The target is a helicase-associated domain-containing protein from Sinomonas atrocyanea, or possibly one domain of it. Its binding site is mostly helical, with adjoining loops, and mixes arginines with acidic and hydrophobic side chains.

Target sequence: MNRDLHTRFGRDITGLPALRQQGEQEFAARANELSAFMRERDRAPEAAAAHDAAEARLGSWLDGQRAADRRGRLSPHRADALQGVLGRGWSSAR

The starting binder is an antibody Fv: VH: EVQLLESGGGLVQPGGSLRLSCAASGFTFSESPMGWVRQAPGKGLEWVSSISDSGSSTYYADSVKGRFTISRDNSKNTLYLQMNSLRAEDTAVYYCAKYSVYLPSSPLDYWGQGTLVTVSS VL: DIQMTQSPSSLSASVGDRVTITCRASQYVSDVLNWYQQKPGKAPKLLIYSASSLASGVPSRFSGSGSGTDFTLTISSLQPEDFATYYCQQDFGEPDTFGQGTKVEIK

Predicted starting complex, target first:
């Protein structure tokens, strides 16, 4: 039996379902926005973008994800997703 | 409902040891990084230690490094803090706290009631 | 270490007052800045995460702002239940650090 299948089915009763769903939807939305930014600009968004508030917010969010990964706060699923978008060494301080 | 219940505090002499436990329920413990935060009487909050969801990474304040060991047993939903070589300045209420894995700033979104450790010479 | 400096350390205010508490980080912390409320004899409670987002169940009279190094917690109209000590906290850099706290007392 696949443990992942059992875990998905059996673990919903122990968590915070509404907060988990909201948090995962928000992460997916930011990751999609990041992927689109990378495709359009061929670079990561910067928190210091003075005339692009959307880029500044996305860059600040990404800085937070980098810190979370370095601090042991980021789930493996989220770390894998961001590595897929940004490549190796994505969480190094800049 | 998330619950964190600390135990194991008490009175101990300098140089002694204590082991704190934190029983967790109401969330998927194995997916959450955990931490210990202490508060000396009449003082502010001080981060002590944190541990990754799997237990593979551990982090310590300089003031406790080499004396304290954080660990977890994900099969028992329990967090531990082994405190050795205790000093008077370790006297505090010790809080078990859960990091959010869903919120971007990884706040400590749930805290236990605390357990008092008194180190008296 | 990233030092978090709160101002003021304490204040006296009346119900209905607007209260502002500041927190300054010694280094850039992005918006990885949280605020906690603590009442005597109780555990801290998450109030604000990501500098400006309210935690579940927190009244809208609380607001947070800032990014980078300078952050502010505001209570627009102080209520009796808001008399407490407030702490900022960064988790951007190791080690995690808290401000020294701001005690809000009844005038």
């Amino acid at each position: 039996m696949n443990r992942d299948l059992h875990t998905r089915f059996g673990r919903d009763i122990t968590g915070l379902p509404a907060l988990r769903q909201q948090g995962e939807q928000e992460f997916a939305a930011r990751a999609n926005e990041l992927s689109a930014f990378m495709r359009e600009r061929d670079r990561a968004p910067e928190a210091a973008a003075a005339h692009d508030a959307a880029e500044a917010r996305l860059g600040s969010w990404l800085d937070g994800q980098r810190a979370a990964d370095r601090r042991g706060r980021l789930s493996p699923h989220r770390a894998d997703a961001l590595q897929g978008v940004l490549g190796r060494g994505w969480s190094s301080a800049r | 409902e998330v619950q964190l219940l600390e135990s194991g505090g008490g009175l101990v002499q300098p140089g002694g040891s204590l082991r704190l436990s934190c029983a967790a329920s109401g969330f998927t413990f194995s997916e959450s990084p955990m931490g210990w935060v202490r508060q000396a009487p009449g003082k502010g909050l001080e981060w002590v230690s944190s541990i990754s969801d799997s237990g593979s990474s551990t982090y310590y304040a300089d003031s406790v490094k080499g004396r304290f060991t954080i660990s977890r047993d994900n099969s028992k939903n329990t967090l531990y803090l082994q405190m050795n070589s205790l000093r008077a300045e370790d006297t505090a209420v010790y809080y078990c706290a859960k990091y959010s894995v869903y919120l971007p700033s990884s706040p400590l979104d749930y805290w236990g009631q605390g357990t008092l450790v008194t180190v008296s010479s | 270490d990233i030092q978090m400096t709160q101002s003021p350390s304490s204040l006296s205010a009346s119900v209905g007052d607007r209260v502002t508490i500041t927190c300054r980080a010694s280094q850039y912390v992005s918006d990885v800045l949280n605020w906690y409320q603590q009442k005597p004899g109780k555990a801290p409670k998450l109030l604000i995460y990501s500098a400006s987002s309210l935690a579940s169940g927190v009244p809208s009279r609380f607001s947070g702002s800032g990014s980078g190094t300078d952050f502010t917690l505001t209570i627009s109209s102080l209520q009796p239940e808001d008399f407490a000590t407030y702490y900022c906290q960064q988790d951007f850099g190791e080690p995690d650090t808290f401000g020294q706290g701001t005690k809000v007392e009844i005038k």

All structures and outcomes here are computed predictions, untested by experiment. Heavy-chain residues carry the prefix H:, light-chain residues L:, and target residues none. Numbering runs sequentially along each chain. Each design is made from, and compared with, the incumbent, meaning the best design so far.

At the start, L:D91 and L:D96 form salt bridges with both R71 and R73, and L:E94 adds another with R71. H:Y99 and H:Y102 rest against and hydrogen-bond to R73 and R20, respectively.

Do H:Y99->A and H:S106->D leave the antibody binding better or worse than the starting design? Far worse, by prediction. Both original residues lie against R73, and the variant cannot be placed reliably on the target. Alanine removes the tyrosine's ring and hydrogen bond, which a nearby aspartate may be unable to replace, though either substitution could be responsible.

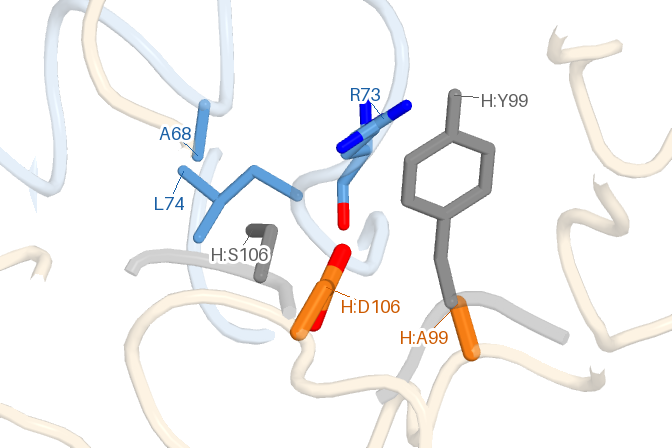
H:S106->D and H:Y99->A beside A68, R73 and L74, with old side chains gray, new ones orange and target residues blue. In every panel, a dashed line is a polar contact in that particular model; the discussion ignores those that don't recur across predictions.

Are H:Y102->W and H:S106->W favourable for binding? No, they are predicted to be unfavourable. H:W102 still leans on R20 but lacks the tyrosine's hydrogen bond. H:W106 reaches beyond R73 to G64, Q65 and A68, while the antibody shifts and loses hydrogen bonds from H:S50 to R73 and H:Y59 to G72. The added bulk may gain contacts by displacing existing ones.

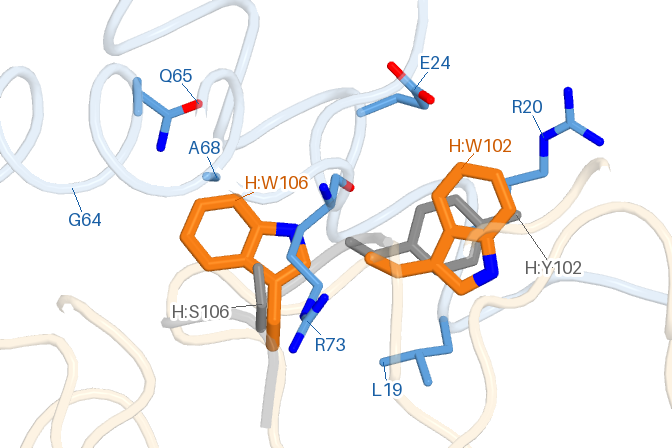
H:Y102->W and H:S106->W with R20, G64, Q65, A68 and R73.

Could L:P95->L and L:D96->F weaken the interaction? Yes, they are expected to weaken it greatly. The proline only grazes R71, but the aspartate pairs with both R71 and R73, and no dependable binding arrangement emerges for the variant. Losing that charge is a plausible cause, although replacing proline may also reshape the loop.

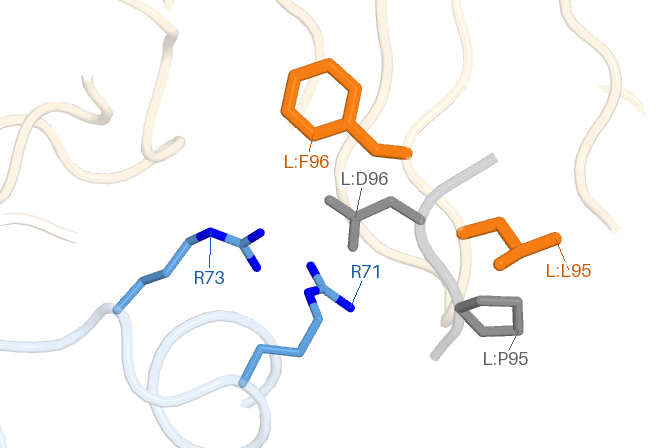
L:D96->F and L:P95->L near R71 and R73.

Would L:Y28->K and L:E94->Y tighten or loosen the grip on the target? Loosen it severely, in the prediction. The original tyrosine hydrogen-bonds to D63 and the glutamate pairs with R71, while the replacements' contacts are too uncertain to describe. Both substitutions make the antibody more positive, which probably suits this arginine-bearing surface poorly.

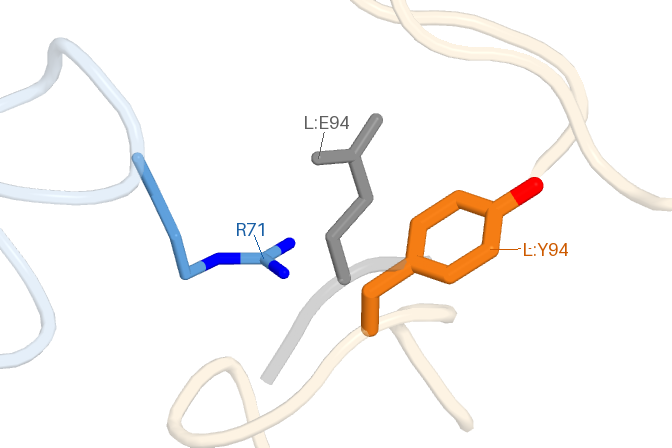
L:E94->Y next to R71.

Is binding enhanced by L:F92->V and L:D96->V? No, predicted binding is greatly diminished. The phenylalanine covers D63 and A67, whereas the smaller L:V92 only brushes A67 and R71. L:V96 gives up both salt bridges and finds no lasting partner. Valine seems to supply neither the reach nor the charge of the residues it replaces.

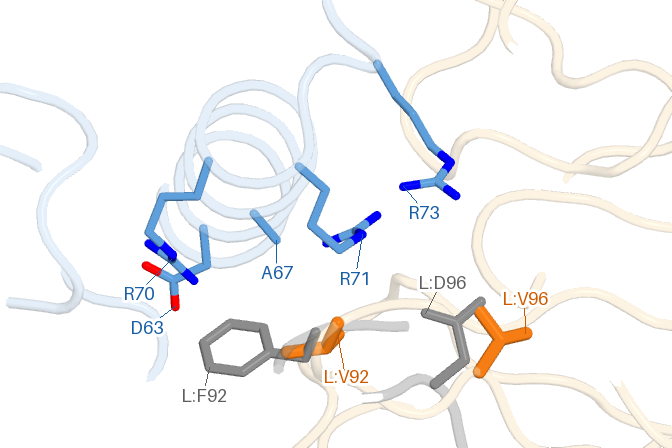
L:F92->V and L:D96->V with D63, A67, R71 and R73.

With H:P104->V and L:D31->N, does the antibody hold the target more or less firmly than the incumbent does? Neither; computed binding looks about equal, and the incumbent stays. Where proline makes only glancing contact, H:V104 rests against E26 and hydrogen-bonds to Q65 through its backbone. L:N31, like the aspartate, hardly reaches S60. Elsewhere H:S50 loses its bond to R73, so gains and losses may cancel.

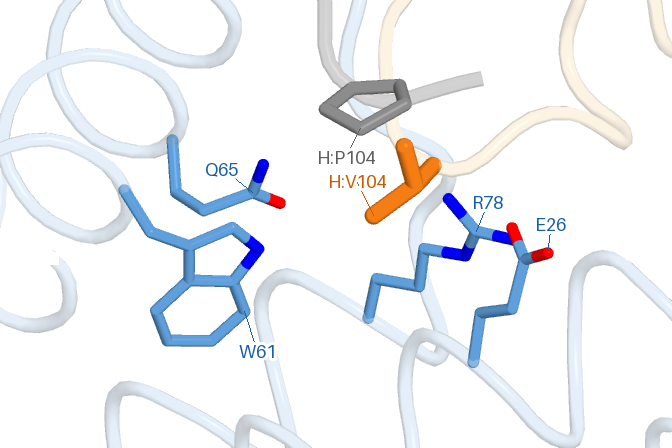
H:P104->V among E26, W61, Q65 and R78.

Is H:Y102->T together with L:G93->Y a favourable change? No, it is modelled as unfavourable. Threonine keeps only a faint touch on R20, where tyrosine both packs and hydrogen-bonds, and the new ring at L:Y93 finds little to hold. The antibody also shifts, and L:Y28 leaves D63. Threonine may be too short to stand in for a ring here.

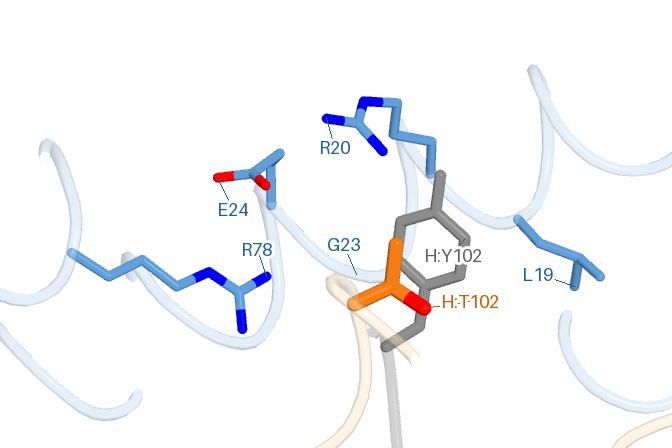
H:Y102->T beside L19, R20, G23 and R78.

Could H:Y59->E and H:Y102->K weaken the interaction? Yes, the predicted weakening is large. One tyrosine lies along R71 and G72, the other along R20, and with both replaced the antibody has no trustworthy placement. Lysine near R20 could be repelled, but its effect cannot be separated from the glutamate's.

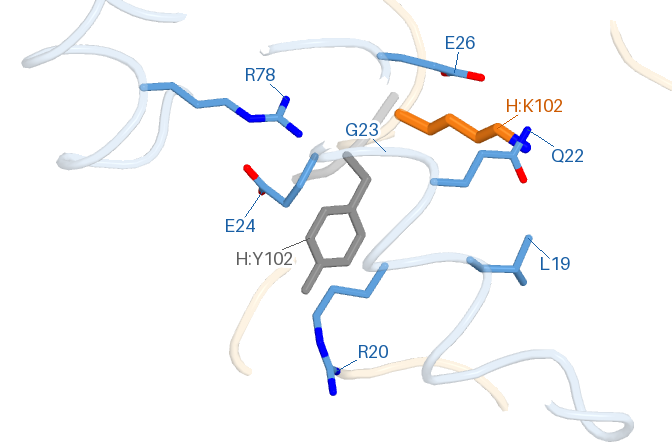
H:Y102->K with L19, R20, E24, E26 and R78.

Would H:D53->E and H:Y99->P tighten or loosen the grip? They are expected to loosen it sharply. The aspartate scarcely meets P76, whereas the tyrosine holds R73, and the variant's position on the target is unresolved. Proline removes the ring and hydroxyl and constrains the backbone, making it the likelier cause.

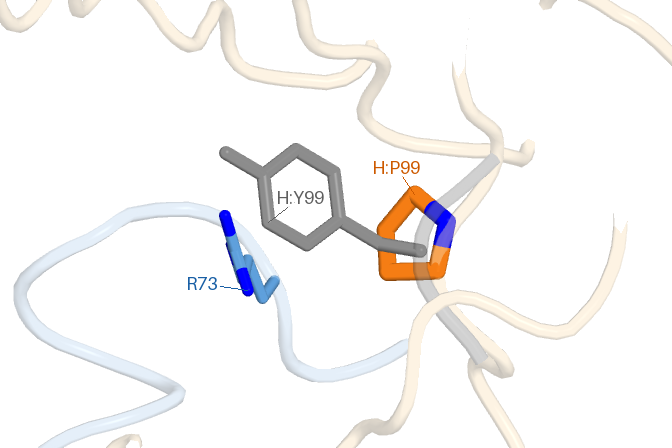
H:Y99->P beside R73.

Do H:F27->M and H:S106->E enhance binding? No, modelled binding is diminished. Neither H:F27 nor its replacement keeps contact with the target. H:E106 retains the serine's contact with R73 and adds A68, but forms no salt bridge, while H:Y59 slips off G72. An acid placed near arginine without pairing may pay for shedding water and gain little back.

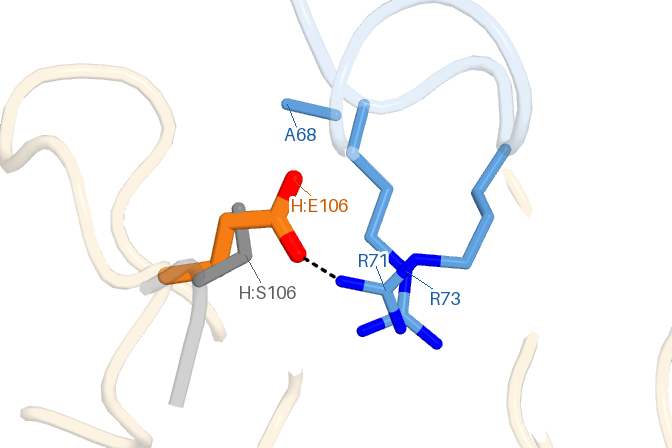
H:S106->E near A68, R71 and R73.

With H:G26->D and H:Y102->K, is binding better or worse? Much worse, as computed. The glycine's faint contact with L16 disappears, and H:K102 lies against G23 instead of holding R20. Both designs with this lysine fare badly, consistent with a ring suiting R20 better than a positive charge, though neither tests it alone.

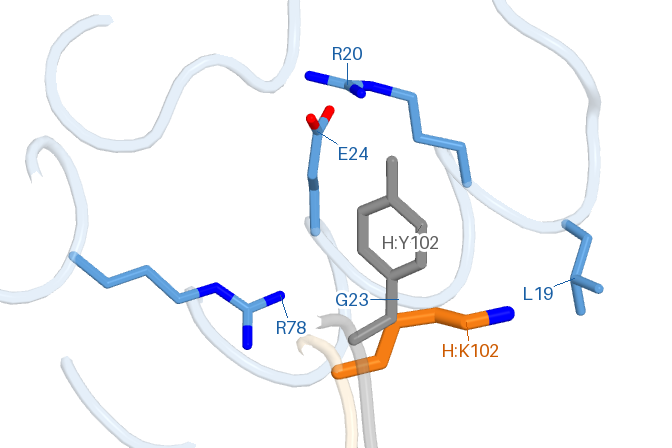
H:Y102->K among L19, R20, G23 and E24.

Are H:Y59->D and L:D31->A favourable substitutions? Yes, they are predicted to be favourable, and both enter the new incumbent. H:D59 exchanges the tyrosine's packing and its bond to the G72 backbone for a salt bridge with R71, although L:D91 loses its own bridge to that arginine. L:A31 still only skims S60, and L:S30 takes over D63 from L:Y28. The new charge pair may help, as may removing an acid from the interface's edge.

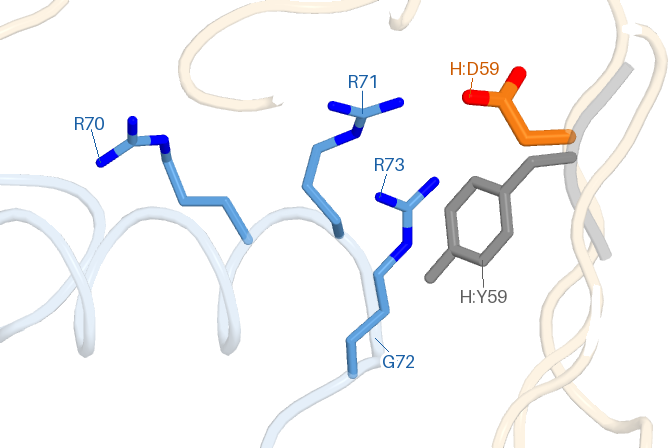
H:Y59->D with R70, R71, G72 and R73.

Could H:Y99->D and L:D96->Q weaken this new incumbent's interaction? Yes, drastically, according to the prediction. The tyrosine on R73 and the charge bridging R71 and R73 go together, and no credible complex results. Glutamine can hydrogen-bond but cannot form a salt bridge, and an acid on another loop apparently does not compensate.

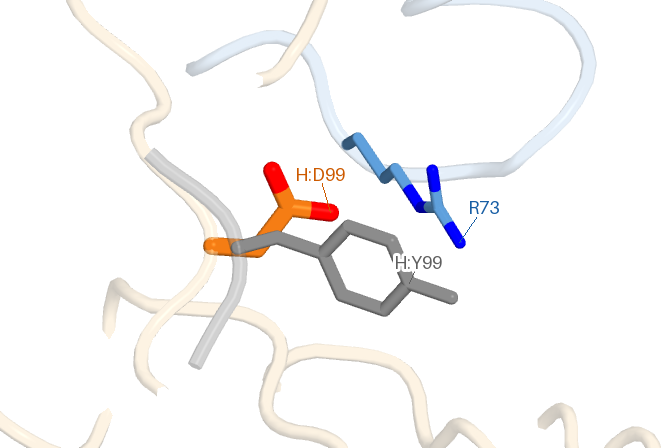
H:Y99->D next to R73.

Would H:D59->L and H:Y102->F tighten or loosen the grip? Likely neither; predicted binding is similar, and the incumbent stands. Leucine packs against R71 in place of the salt bridge, suggesting that bridge is dispensable. H:Y102 has no hydrogen bond to R20 in this incumbent, and phenylalanine preserves the packing while adding L19, so the ring seems to matter more than the hydroxyl.

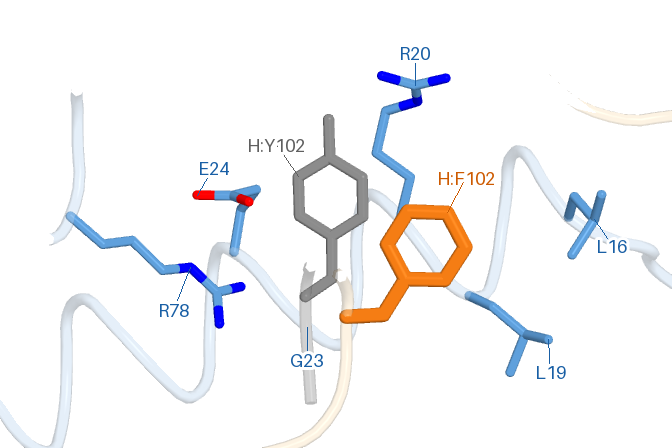
H:Y102->F beside L16, L19, R20 and R78.

Is binding enhanced by H:P104->D and H:Y110->F? Yes, computed binding is enhanced, and both are carried forward. Proline only rests on W61, whereas H:D104 hydrogen-bonds to W61 and Q65, whose side chains offer donors suited to a carboxylate. H:F110 settles against G15, L16 and L19, a nonpolar patch the tyrosine hardly reaches. The antibody shifts, restoring L:Y28 to D63 but breaking the bridge from H:D59 to R71. Either substitution, or both, could account for the gain.

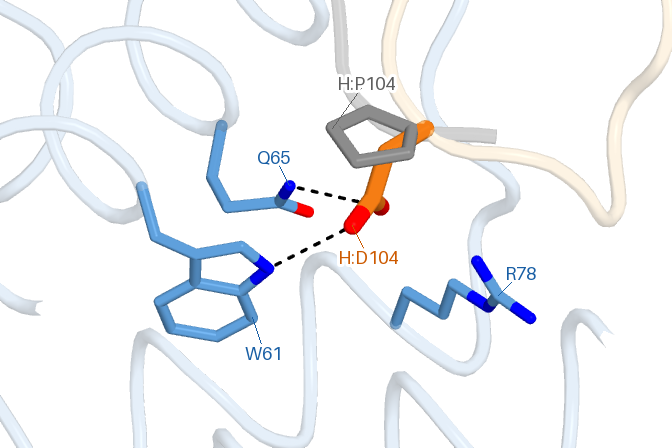
H:P104->D with W61, Q65 and R78.

Is the pairing of H:S50->E and L:D96->T favourable? No, it is expected to be unfavourable. H:E50 turns a marginal contact with R73 into a salt bridge, but L:T96 lets go of both arginines, and H:Y99 loses its hydrogen bond to R73. An acid serving one arginine seems an incomplete replacement for one serving two.

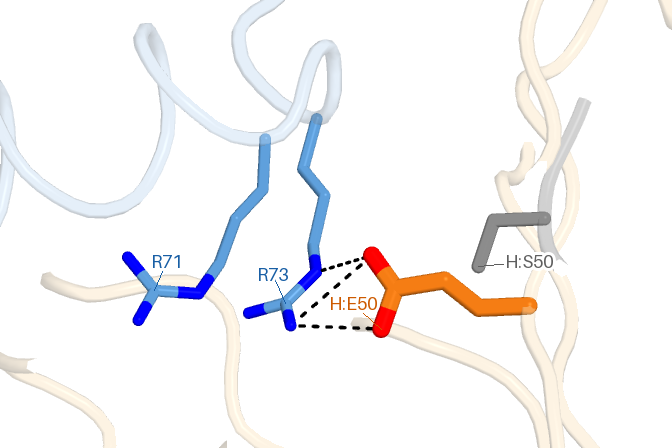
H:S50->E near R71 and R73.

Could H:Y99->L and L:G93->H weaken the interaction? Unlikely; predicted binding stays similar, and the incumbent is kept. Leucine still packs against R73 without the tyrosine's hydrogen bond, while H:S50 regains one to that arginine. L:H93 makes the same backbone bond to R71 as glycine. Set beside the alanine, proline and aspartate designs, this suggests that bulk against R73 is the tyrosine's main contribution.

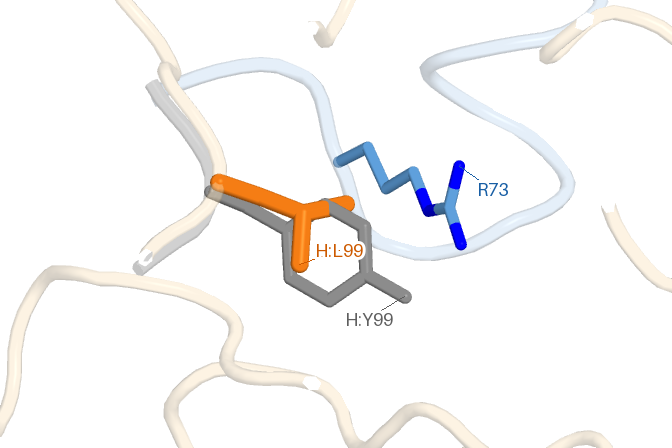
H:Y99->L beside R73.

The best design overall combines H:Y59->D, H:P104->D, H:Y110->F and L:D31->A, and is predicted to bind far better than the start, with a confidently modelled interface.

Its sequence: VH: EVQLLESGGGLVQPGGSLRLSCAASGFTFSESPMGWVRQAPGKGLEWVSSISDSGSSTDYADSVKGRFTISRDNSKNTLYLQMNSLRAEDTAVYYCAKYSVYLDSSPLDFWGQGTLVTVSS VL: DIQMTQSPSSLSASVGDRVTITCRASQYVSAVLNWYQQKPGKAPKLLIYSASSLASGVPSRFSGSGSGTDFTLTISSLQPEDFATYYCQQDFGEPDTFGQGTKVEIK

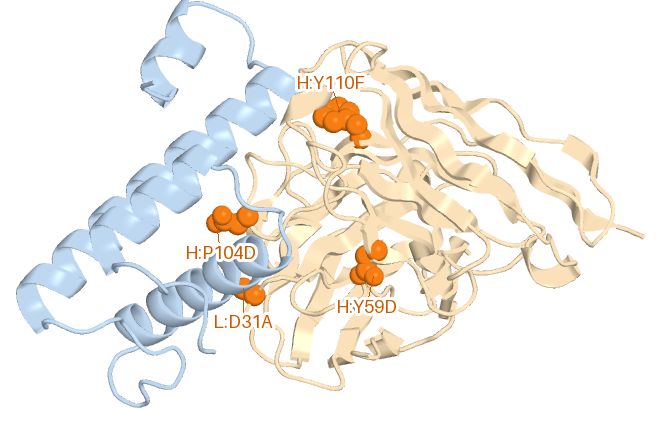
The whole final complex, with the target pale blue, the binder pale orange and side chains that differ from the start shown as orange spheres.

The predictions favour a binder that meets R71 and R73 with well-placed acids, here L:D91 and L:D96. Every design replacing L:D96 fares worse, though each carries a second substitution. R73 also appears to want a bulky neighbour at H:99, either tyrosine or leucine, and a small one such as serine at H:106. H:59 is more tolerant, accepting aspartate or leucine.

Away from that arginine pair, the predictions favour an aromatic ring at H:102 against R20, a hydrogen-bond acceptor at H:104 for W61 and Q65, and a nonpolar ring at H:110 over G15, L16 and L19. In the final model, L:Y28 and L:F92 cover D63, and L:Y49 engages Q22 and E26.

On this evidence, the changes to avoid are stripping acids from the light-chain loop facing the arginines, putting a small residue or proline at H:99, lysine or threonine at H:102, and tryptophan or glutamate at H:106. Because the substitutions come in pairs, each of these preferences remains an inference.